The target is an acyl carrier protein, a small helical protein of the kind that carries growing acyl chains on a conserved serine. The site is chemically mixed: L44, L47, M50 and V51 offer a greasy strip, while E48, E54 and E63 surround it with negative charge and K55 and K67 add positive charge. A binder must bury the first without stranding the second.

Target sequence: MSLNNYENPELTELRKIVAFALDIDEELVTNEADFVEDLDLDSLMALEVMVTLEKKYQIKLEEQEIKQINCLSNIYELVKTKQGQNAKAS

The binder is an antibody Fv, numbered sequentially along each chain.

Starting heavy and light chains: VH: QVQLQQSGAEVKKPGESLKISCEASGYIFTRSVIGWVRQMPGKGLEWMGIILPASGFTRYSPPFQGQVTITADRSITTAYLEWSSLKASDTAMYYCARIEHRGGAWIYDPWGQGTLVTVSS VL: DIQMTQSPDSLAVSLGERATINCESSQTLFDSEEQKNLLAWYQQKPGQPPKLLISWASTRESGVPDRFSGSGSGTSFTLTISSLQAEDVAVYYCQQGLLVEATFGQGTRLEIK

In silico complex, binder last:
Amino acid sequence: MSLNNYENPELTELRKIVAFALDIDEELVTNEADFVEDLDLDSLMALEVMVTLEKKYQIKLEEQEIKQINCLSNIYELVKTKQGQNAKAS
Amino acid sequence: QVQLQQSGAEVKKPGESLKISCEASGYIFTRSVIGWVRQMPGKGLEWMGIILPASGFTRYSPPFQGQVTITADRSITTAYLEWSSLKASDTAMYYCARIEHRGGAWIYDPWGQGTLVTVSS
Amino acid sequence: DIQMTQSPDSLAVSLGERATINCESSQTLFDSEEQKNLLAWYQQKPGQPPKLLISWASTRESGVPDRFSGSGSGTSFTLTISSLQAEDVAVYYCQQGLLVEATFGQGTRLEIK
């Protein structure tokens, strides 16, 4: 069996969260689907995603960071970066 | 006709609680953002925070985080701003506004008429 | 954080004369996708809430008199009242519309000289 056929659980969970916030089937939220061009994301939906992620992952997101994000893979990288920075030793 | 109707002026003492309201009409409440803006006497406009009425999620400007609570009741299309313990420095005019994304920009239109809150011993 | 700075803090202008109010942002407000500057102007008359006058730096809102015009791009913007009238006495605010967390200029108080 090849492990590279399995998606990691963190990305799977993120896909569900984003699909729920966008009110679409999670199958449509592919790793590279463009939120605006492919999924018709509007700015209110983007805010819903942002605040949902902040609560779920206990991270701080900036609106300008979200504006640079085009797809699920970009969100995944941003969340991982923020989680790595989320040290109590600030 | 899109309207935001705010609750009336309040005169309070330090330490008292307060909840003021902003009733929206003439549009789909859950498809816009509601923001709260403070204006201290003789001062400018300060962004306090927002609520997304569909989810009830809020975001606050850092000076106001933990100082006020923004809520909404979708059944009566009303947003609220609440203090658990008022301070004299909370004396100000408080506006709500509908916030929409129009052609790339976040625009505040319309504004409520304002609620004057006076906190004095 | 996007800082918005207005000048002057106040001005007095004779009836029928031109009033000019400036606004500077700490970051460009030009959105290359929309091809617009995400800057709004608001008027707050004494005892009233703010009212939207101009969006996208230069677009007058419905019902706003032709004497109000906005111009500028990037980080530098101007509100002009071509022939001042008595009802134009107000405080004027610019606002960056790039982020939902609005930043307003400190305001410019306009008076009749």

In the starting model, heavy-chain L52, F57 and W106 covered much of the greasy strip, heavy-chain R59 paired with E54, and the light chain lay along E63, Q64 and K67. Mutations were tried in turn on the best design so far, called the reference. The structures are models, and every verdict on binding comes from a computed judgment of the interface, not an experiment.

### Step 1: heavy-chain L52Q

The mutation replaced heavy-chain L52, which packed against target L47 and E48 from CDR-H2, with glutamine. As a result of L52Q, predicted affinity decreased sharply, and the starting design stayed the reference. The model gave no reliable placement for Q52. A likely reason is that a polar amide is a poor substitute for a greasy side chain beside L47.

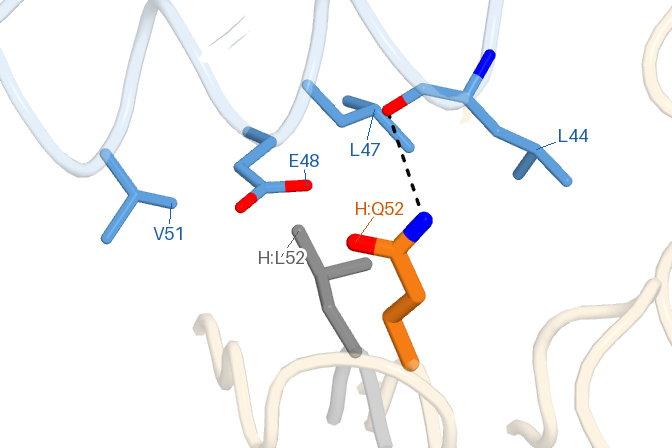
Heavy-chain L52Q near target L44, L47, E48 and V51, with the old side chain in gray, the new one in orange and the target's residues in blue. The close-ups each come from a single predicted structure, whose polar contacts are dashed; the description keeps to bonds found in a majority of the models.

### Step 2: heavy-chain V33F and R59Y

Two heavy-chain mutations were made together. V33, in CDR-H1, made only slight contact with target L44 and L47. R59, in CDR-H2, lay against M50 and V51 and formed a salt bridge with E54, though K60 was a like charge nearby. The V33F and R59Y variant showed much reduced predicted binding to the target, so the reference was unchanged. Neither new side chain could be positioned with confidence. Tyrosine cannot replace arginine's positive charge opposite E54, which may have contributed, but the pair does not show which mutation did the harm.

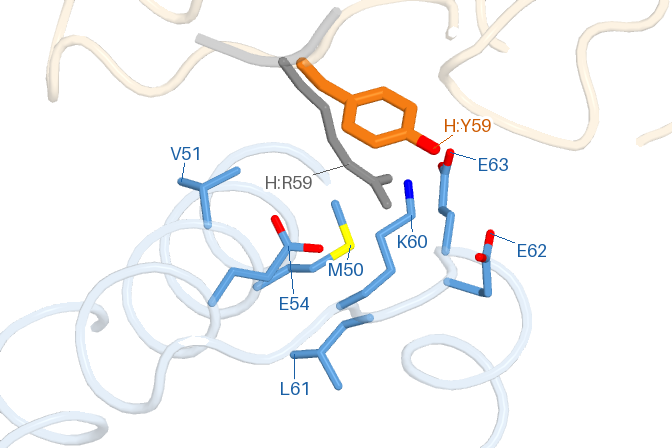
Heavy-chain R59Y, with the variant laid onto the earlier design's pose, near target M50, V51, E54, K60, L61, E62 and E63.

### Step 3: heavy-chain R59Q and light-chain Q27Y

Here heavy-chain R59, with its salt bridge to target E54 and its packing on M50 and V51, became glutamine. Light-chain Q27, a CDR-L1 residue hydrogen-bonded to Q64, became tyrosine. By the model's estimate, there was reason to expect that R59Q with Q27Y made binding to the target weaker, and neither was carried forward. The contacts of both new residues remained unresolved. Glutamine is polar but uncharged, so loss of the charge pair with E54 is a plausible factor, with the share due to Q27Y unknown.

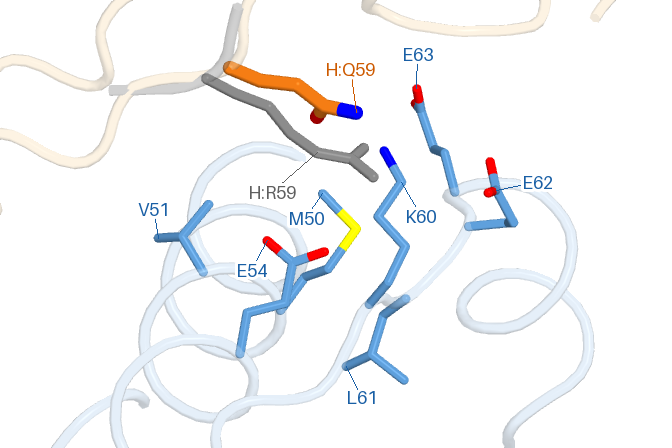
Heavy-chain R59Q, with the variant laid onto the earlier design's pose, near target M50, V51, E54, K60, L61, E62 and E63.

### Step 4: heavy-chain A54I

Heavy-chain A54, in CDR-H2, only grazed target E48 before isoleucine took its place. Introduced into this binder, A54I was a predicted setback for binding, and the reference stood. I54 did gain contact, lying against E48. That contact set a greasy side chain beside a charged one, which probably offered little in return for the added bulk.

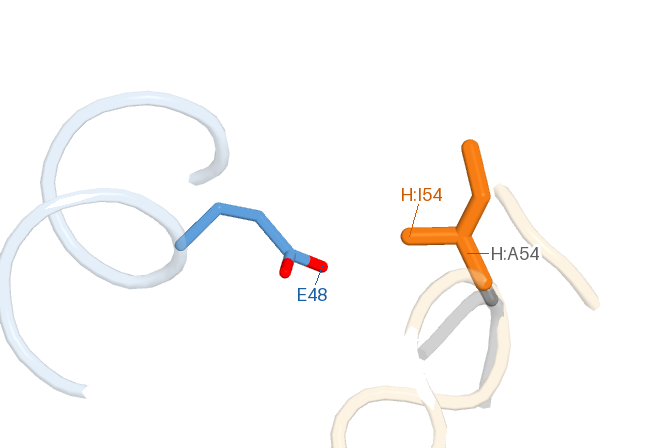
Heavy-chain A54I near target E48.

### Step 5: heavy-chain S55R and R59I

Both mutations fell in CDR-H2. Heavy-chain S55 hydrogen-bonded to target E48, while R59 packed on M50 and V51 and paired with E54. Incorporating S55R and R59I was predicted to leave affinity about the same, so the reference was kept. The binder shifted in the model. R55 formed a salt bridge with E48, and its side chain hydrogen-bonded to the backbone of F20 and packed on that residue; I59 lay on L47 and V51. The hydrogen bond from heavy-chain H101 to S43 disappeared. The new charge pair at E48 may have offset the one lost at E54, though the shift makes this uncertain.

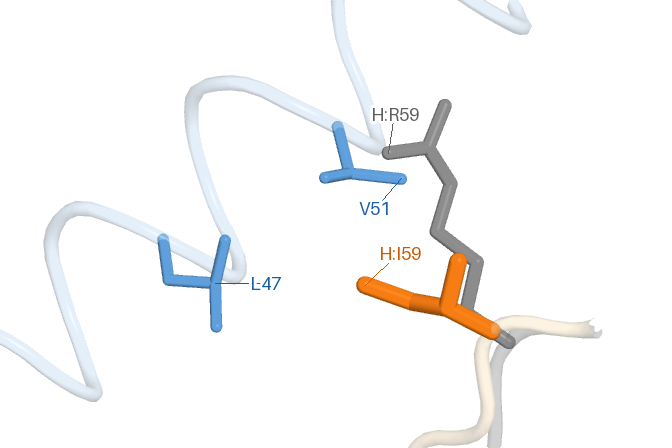
Heavy-chain R59I, with the old binder laid onto the new pose, near target L47 and V51.

### Step 6: heavy-chain R59Y and light-chain Q27Y

Tyrosine replaced both heavy-chain R59, the partner of target E54, and light-chain Q27, the partner of Q64. As a result of R59Y and Q27Y, predicted affinity decreased by a wide margin, leaving the reference in place. The model could not settle either tyrosine. Loss of positive charge near E54 again fits the result, but the two effects cannot be separated.

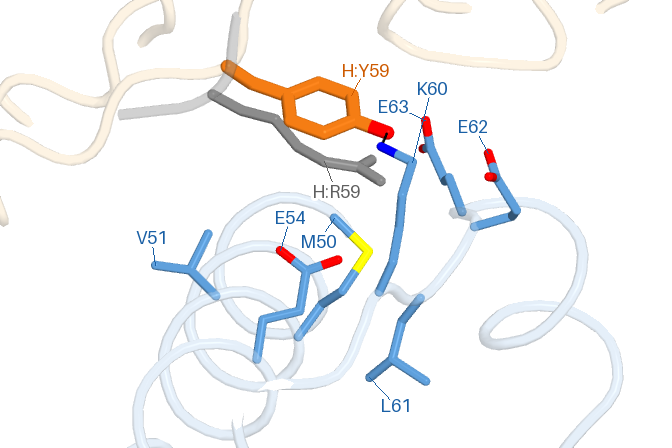
Heavy-chain R59Y near target M50, V51, E54, K60, L61, E62 and E63.

### Step 7: heavy-chain W106F and light-chain L99N

Heavy-chain W106, in CDR-H3, packed on target S43 and L47 and hydrogen-bonded to E63; it became phenylalanine. Light-chain L99, in CDR-L3, packed on E63 and Q64; it became asparagine. The W106F and L99N variant showed reduced predicted binding to the target, and the reference was retained. No dependable contacts emerged for F106 or N99. Phenylalanine is smaller than tryptophan and cannot hydrogen-bond through its side chain, while asparagine is less greasy than leucine; either change could have contributed.

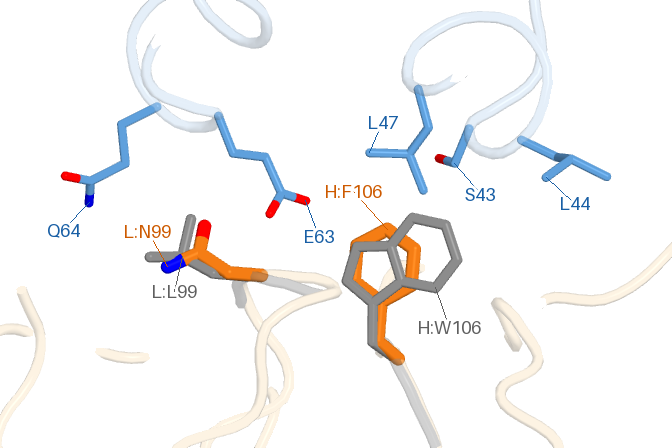
Heavy-chain W106F and light-chain L99N, with the variant laid onto the earlier design's pose, near target S43, L44, L47, E63 and Q64.

### Step 8: heavy-chain L52F and light-chain L99F

Phenylalanine replaced heavy-chain L52, which packed on target L47 and E48, and light-chain L99, which packed on E63 and Q64. There was reason to expect, from the prediction, that L52F with L99F made binding to the target far weaker, and the reference did not change. Where the two rings would sit was left unclear. Both new side chains are greasy but larger than leucine, so poor fit is possible at either position.

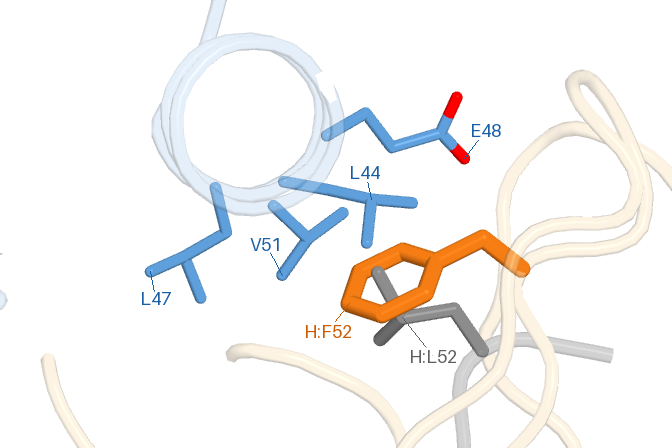
Heavy-chain L52F near target L44, L47, E48 and V51.

### Step 9: heavy-chain H101N

Heavy-chain H101, in CDR-H3, both packed on target S43 and hydrogen-bonded to it. Asparagine was substituted there. Introduced into this binder, H101N was a predicted improvement for binding, and the variant became the new reference. N101 still packed on S43, but the hydrogen bond was gone. The listed contacts therefore do not explain the gain.

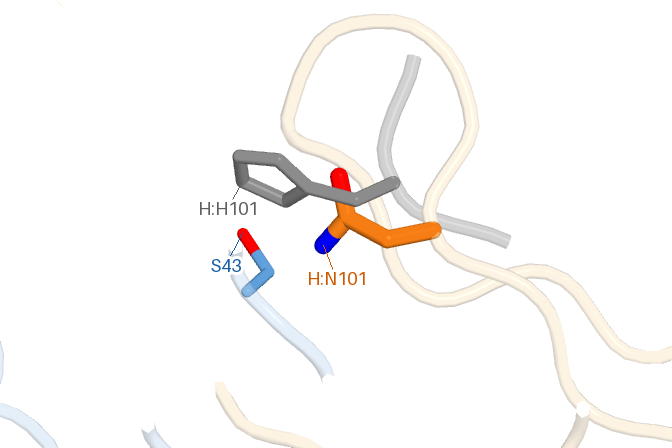
Heavy-chain H101N near target S43.

### Step 10: heavy-chain R31S

With N101 now in the reference, the next mutation replaced heavy-chain R31, a CDR-H1 residue in marginal contact with target L44. Incorporating R31S was predicted not to alter affinity appreciably, and the reference kept its arginine. S31 had the same marginal contact with L44. The likely reason is simply that this side chain did little at the interface in either form.

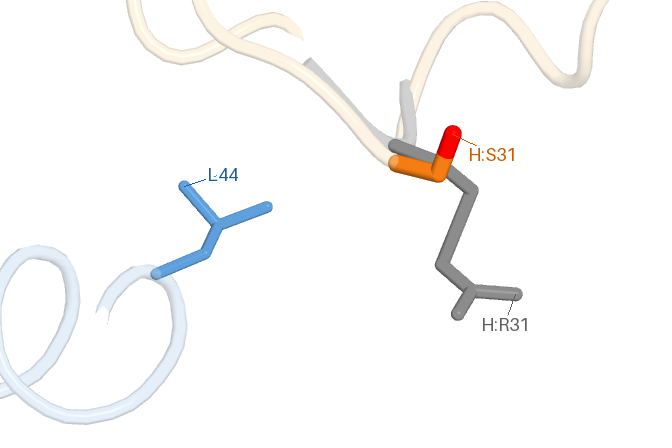
Heavy-chain R31S near target L44.

### Step 11: heavy-chain W106T

This mutation changed heavy-chain W106 alone, exchanging the large aromatic ring that met target S43 and L47, and that bonded to E63, for a small threonine. As a result of W106T, predicted affinity decreased greatly, so the tryptophan stayed in the reference. T106 had no well-defined position in the model. Threonine is probably too small to replace the ring's packing surface.

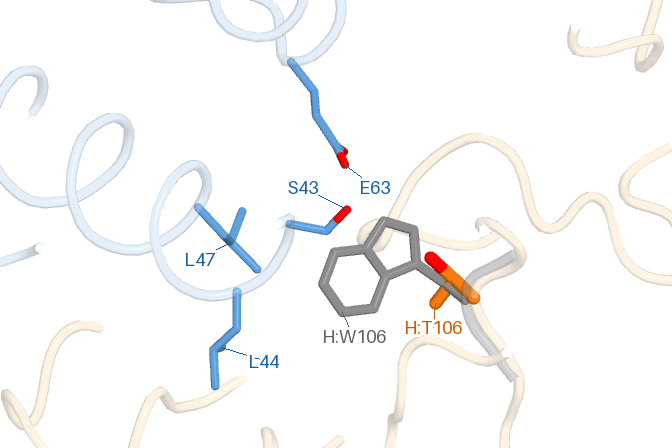
Heavy-chain W106T, with the variant laid onto the earlier design's pose, near target S43, L44, L47 and E63.

### Step 12: heavy-chain S55I and N101S

Heavy-chain S55, hydrogen-bonded to target E48, became isoleucine, and N101, packed on S43, became serine. The S55I and N101S variant showed much reduced predicted binding to the target, and the reference kept both original residues. Neither replacement was placed convincingly. Isoleucine cannot offer E48 a side-chain hydrogen bond, a possible cause, but the serine may have contributed too.

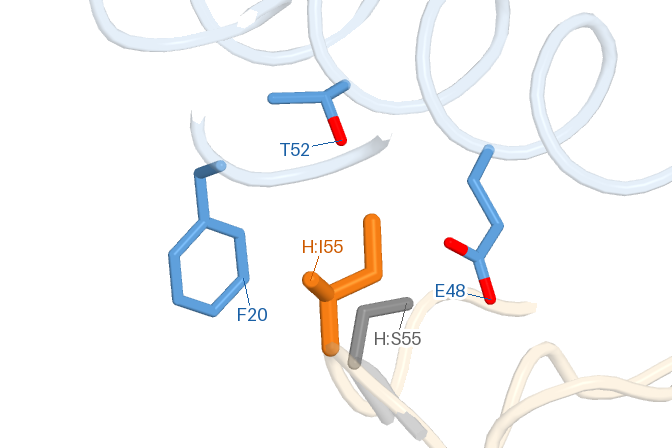
Heavy-chain S55I near target F20, E48 and T52.

### Step 13: heavy-chain F57Y

Heavy-chain F57, in CDR-H2, packed on target V51, T52 and K55 before tyrosine replaced it. There was reason to expect, on the computed evidence, that F57Y made binding to the target neither stronger nor weaker, and the reference kept phenylalanine. Y57 retained only the packing on V51, and neighboring R59 lost its contact with M50. Keeping an aromatic ring against V51 may have been enough to hold the balance.

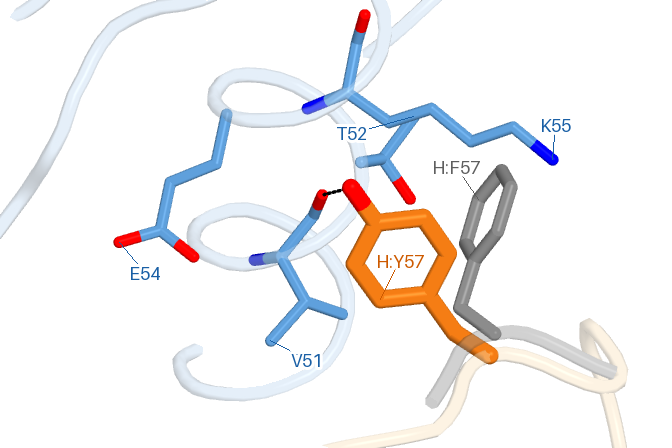
Heavy-chain F57Y near target V51, T52, E54 and K55.

### Step 14: heavy-chain T58D

Heavy-chain T58, in CDR-H2, made slight contact with target V51 and was changed to aspartate. Introduced into this binder, T58D was an improvement for binding by the model's reckoning, and it joined N101 in the reference. D58 formed a salt bridge with K55, and its backbone hydrogen-bonded to the same lysine. The opposite charges offer a plain likely reason, even though heavy-chain W106 lost its hydrogen bond to E63.

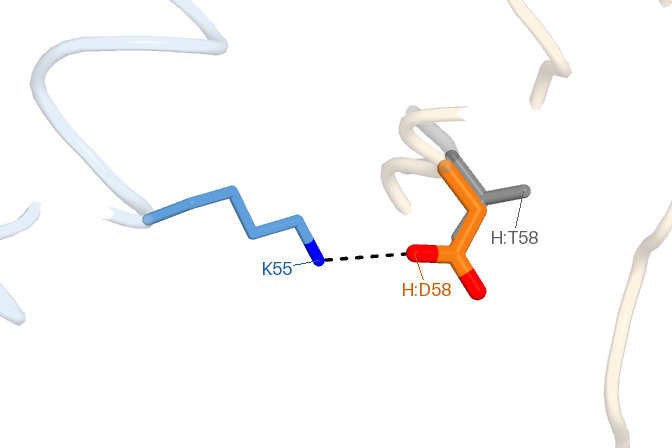
Heavy-chain T58D near target K55.

### Step 15: heavy-chain F57L and light-chain L99Y

Two packing residues changed together: heavy-chain F57, against target V51, T52 and K55, became leucine, and light-chain L99, against E63 and Q64, became tyrosine. Incorporating F57L and L99Y was predicted to boost affinity, and both entered the reference. L57 kept V51 and T52 but not K55, while Y99 kept E63 and Q64 and added K67. The larger tyrosine's wider contact may have helped, but the gain belongs to the pair.

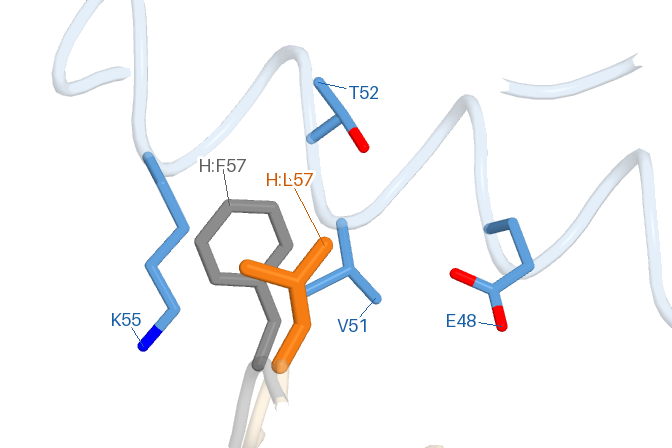
Heavy-chain F57L near target E48, V51, T52 and K55.

### Step 16: heavy-chain A54K and S55K

Lysine replaced two adjacent CDR-H2 residues: heavy-chain A54, which scarcely met target E48, and S55, which hydrogen-bonded to it. As a result of A54K and S55K, predicted affinity increased, and both lysines were carried forward. Each formed a salt bridge with D23. K55 also packed on F20 and A21, and its side chain hydrogen-bonded to the backbone of F20. Positive charge facing D23 is the likely reason, though the lysines were not tested apart.

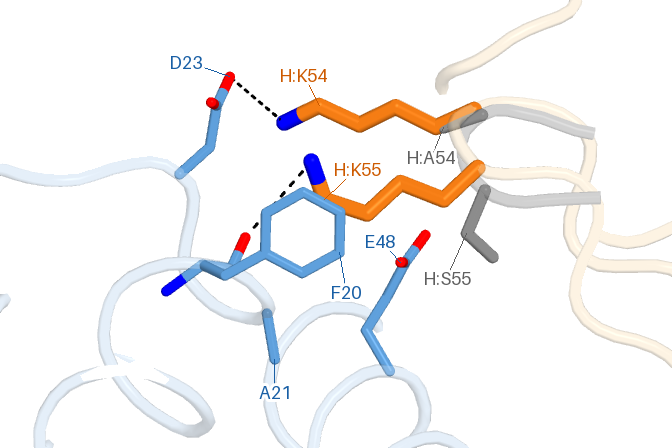
Heavy-chain S55K and A54K near target F20, A21, D23 and E48.

### Step 17: heavy-chain R59I

In the current reference, heavy-chain R59 packed on target M50 and V51, paired with E54, and hydrogen-bonded through its side chain to the backbone of L61. Isoleucine was tried there alone. The R59I variant showed reduced predicted binding to the target, and the reference kept arginine. I59 packed only on V51. Greasy contact probably did not repay the loss of the charge pair.

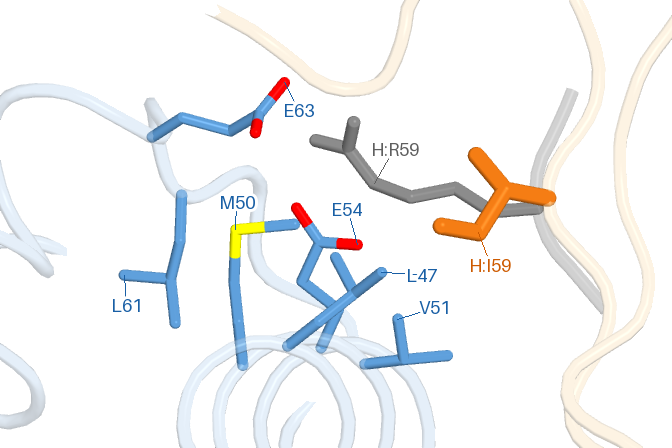
Heavy-chain R59I near target L47, M50, V51, E54, L61 and E63.

### Step 18: light-chain Y99I

Light-chain Y99 packed on target E63, Q64 and K67 and hydrogen-bonded to Q64; isoleucine replaced it. There was reason to expect, again only as a prediction, that Y99I made binding to the target neither stronger nor weaker, and tyrosine remained. I99 packed only on E63. Heavy-chain W106 regained its hydrogen bond to E63 and light-chain L98 gained a backbone one to K67, while light-chain V100 and E101 each lost a contact with E63. These exchanges may have roughly cancelled.

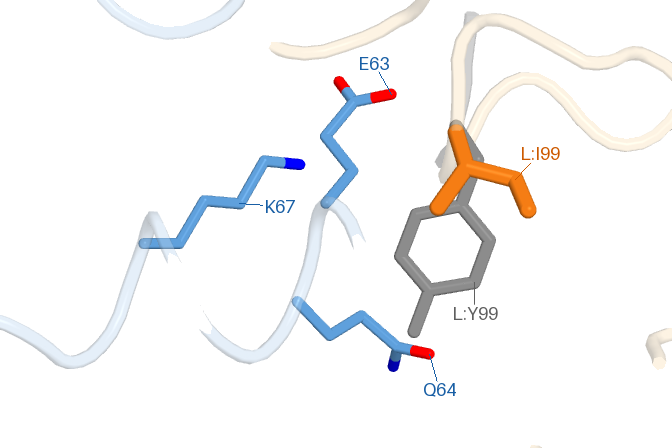
Light-chain Y99I near target E63, Q64 and K67.

### The best design

The overall best was the reference after step 16, predicted to bind far better than the start. It carried heavy-chain A54K, S55K, F57L, T58D and H101N, and light-chain L99Y.

Best heavy and light chains: VH: QVQLQQSGAEVKKPGESLKISCEASGYIFTRSVIGWVRQMPGKGLEWMGIILPKKGLDRYSPPFQGQVTITADRSITTAYLEWSSLKASDTAMYYCARIENRGGAWIYDPWGQGTLVTVSS VL: DIQMTQSPDSLAVSLGERATINCESSQTLFDSEEQKNLLAWYQQKPGQPPKLLISWASTRESGVPDRFSGSGSGTSFTLTISSLQAEDVAVYYCQQGLYVEATFGQGTRLEIK

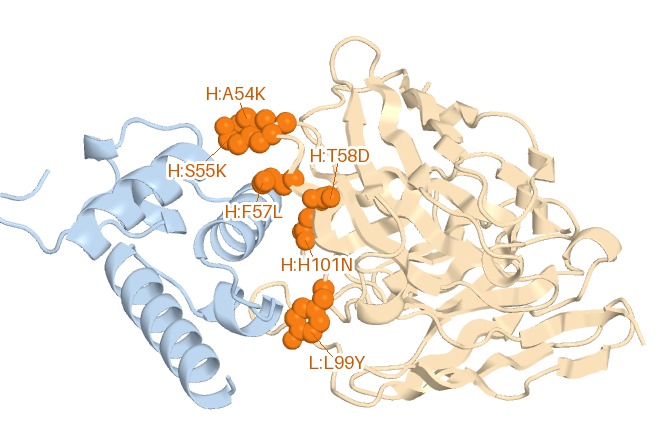
The whole final complex, with the target in pale blue, the binder in pale orange and the side chains that differ from the start as orange spheres.

### What this target wants from a binder

The predictions favor a greasy center ringed by matched charges. At heavy-chain 52 they favor leucine: glutamine alone was costly, and phenylalanine failed in company with another mutation. At heavy-chain 106 they favor tryptophan, since threonine alone was a large loss. Position 57 was more tolerant, accepting tyrosine without change and leucine as part of a favorable pair.

Charge matters around that center. Heavy-chain R59 should stay opposite E54; isoleucine alone weakened predicted binding, and no replacement there, alone or in a pair, beat the reference. Aspartate at 58 suits K55. Lysines at 54 and 55 suit D23 as a pair, whereas isoleucine at 54 was unfavorable.

Asparagine at heavy-chain 101 was favored for reasons the contacts do not show. Light-chain 99 accepted tyrosine or isoleucine about equally in the best design, and heavy-chain 31 had little influence. The main things to avoid are a polar side chain at 52, a small one at 106, and the loss of positive charge at 59.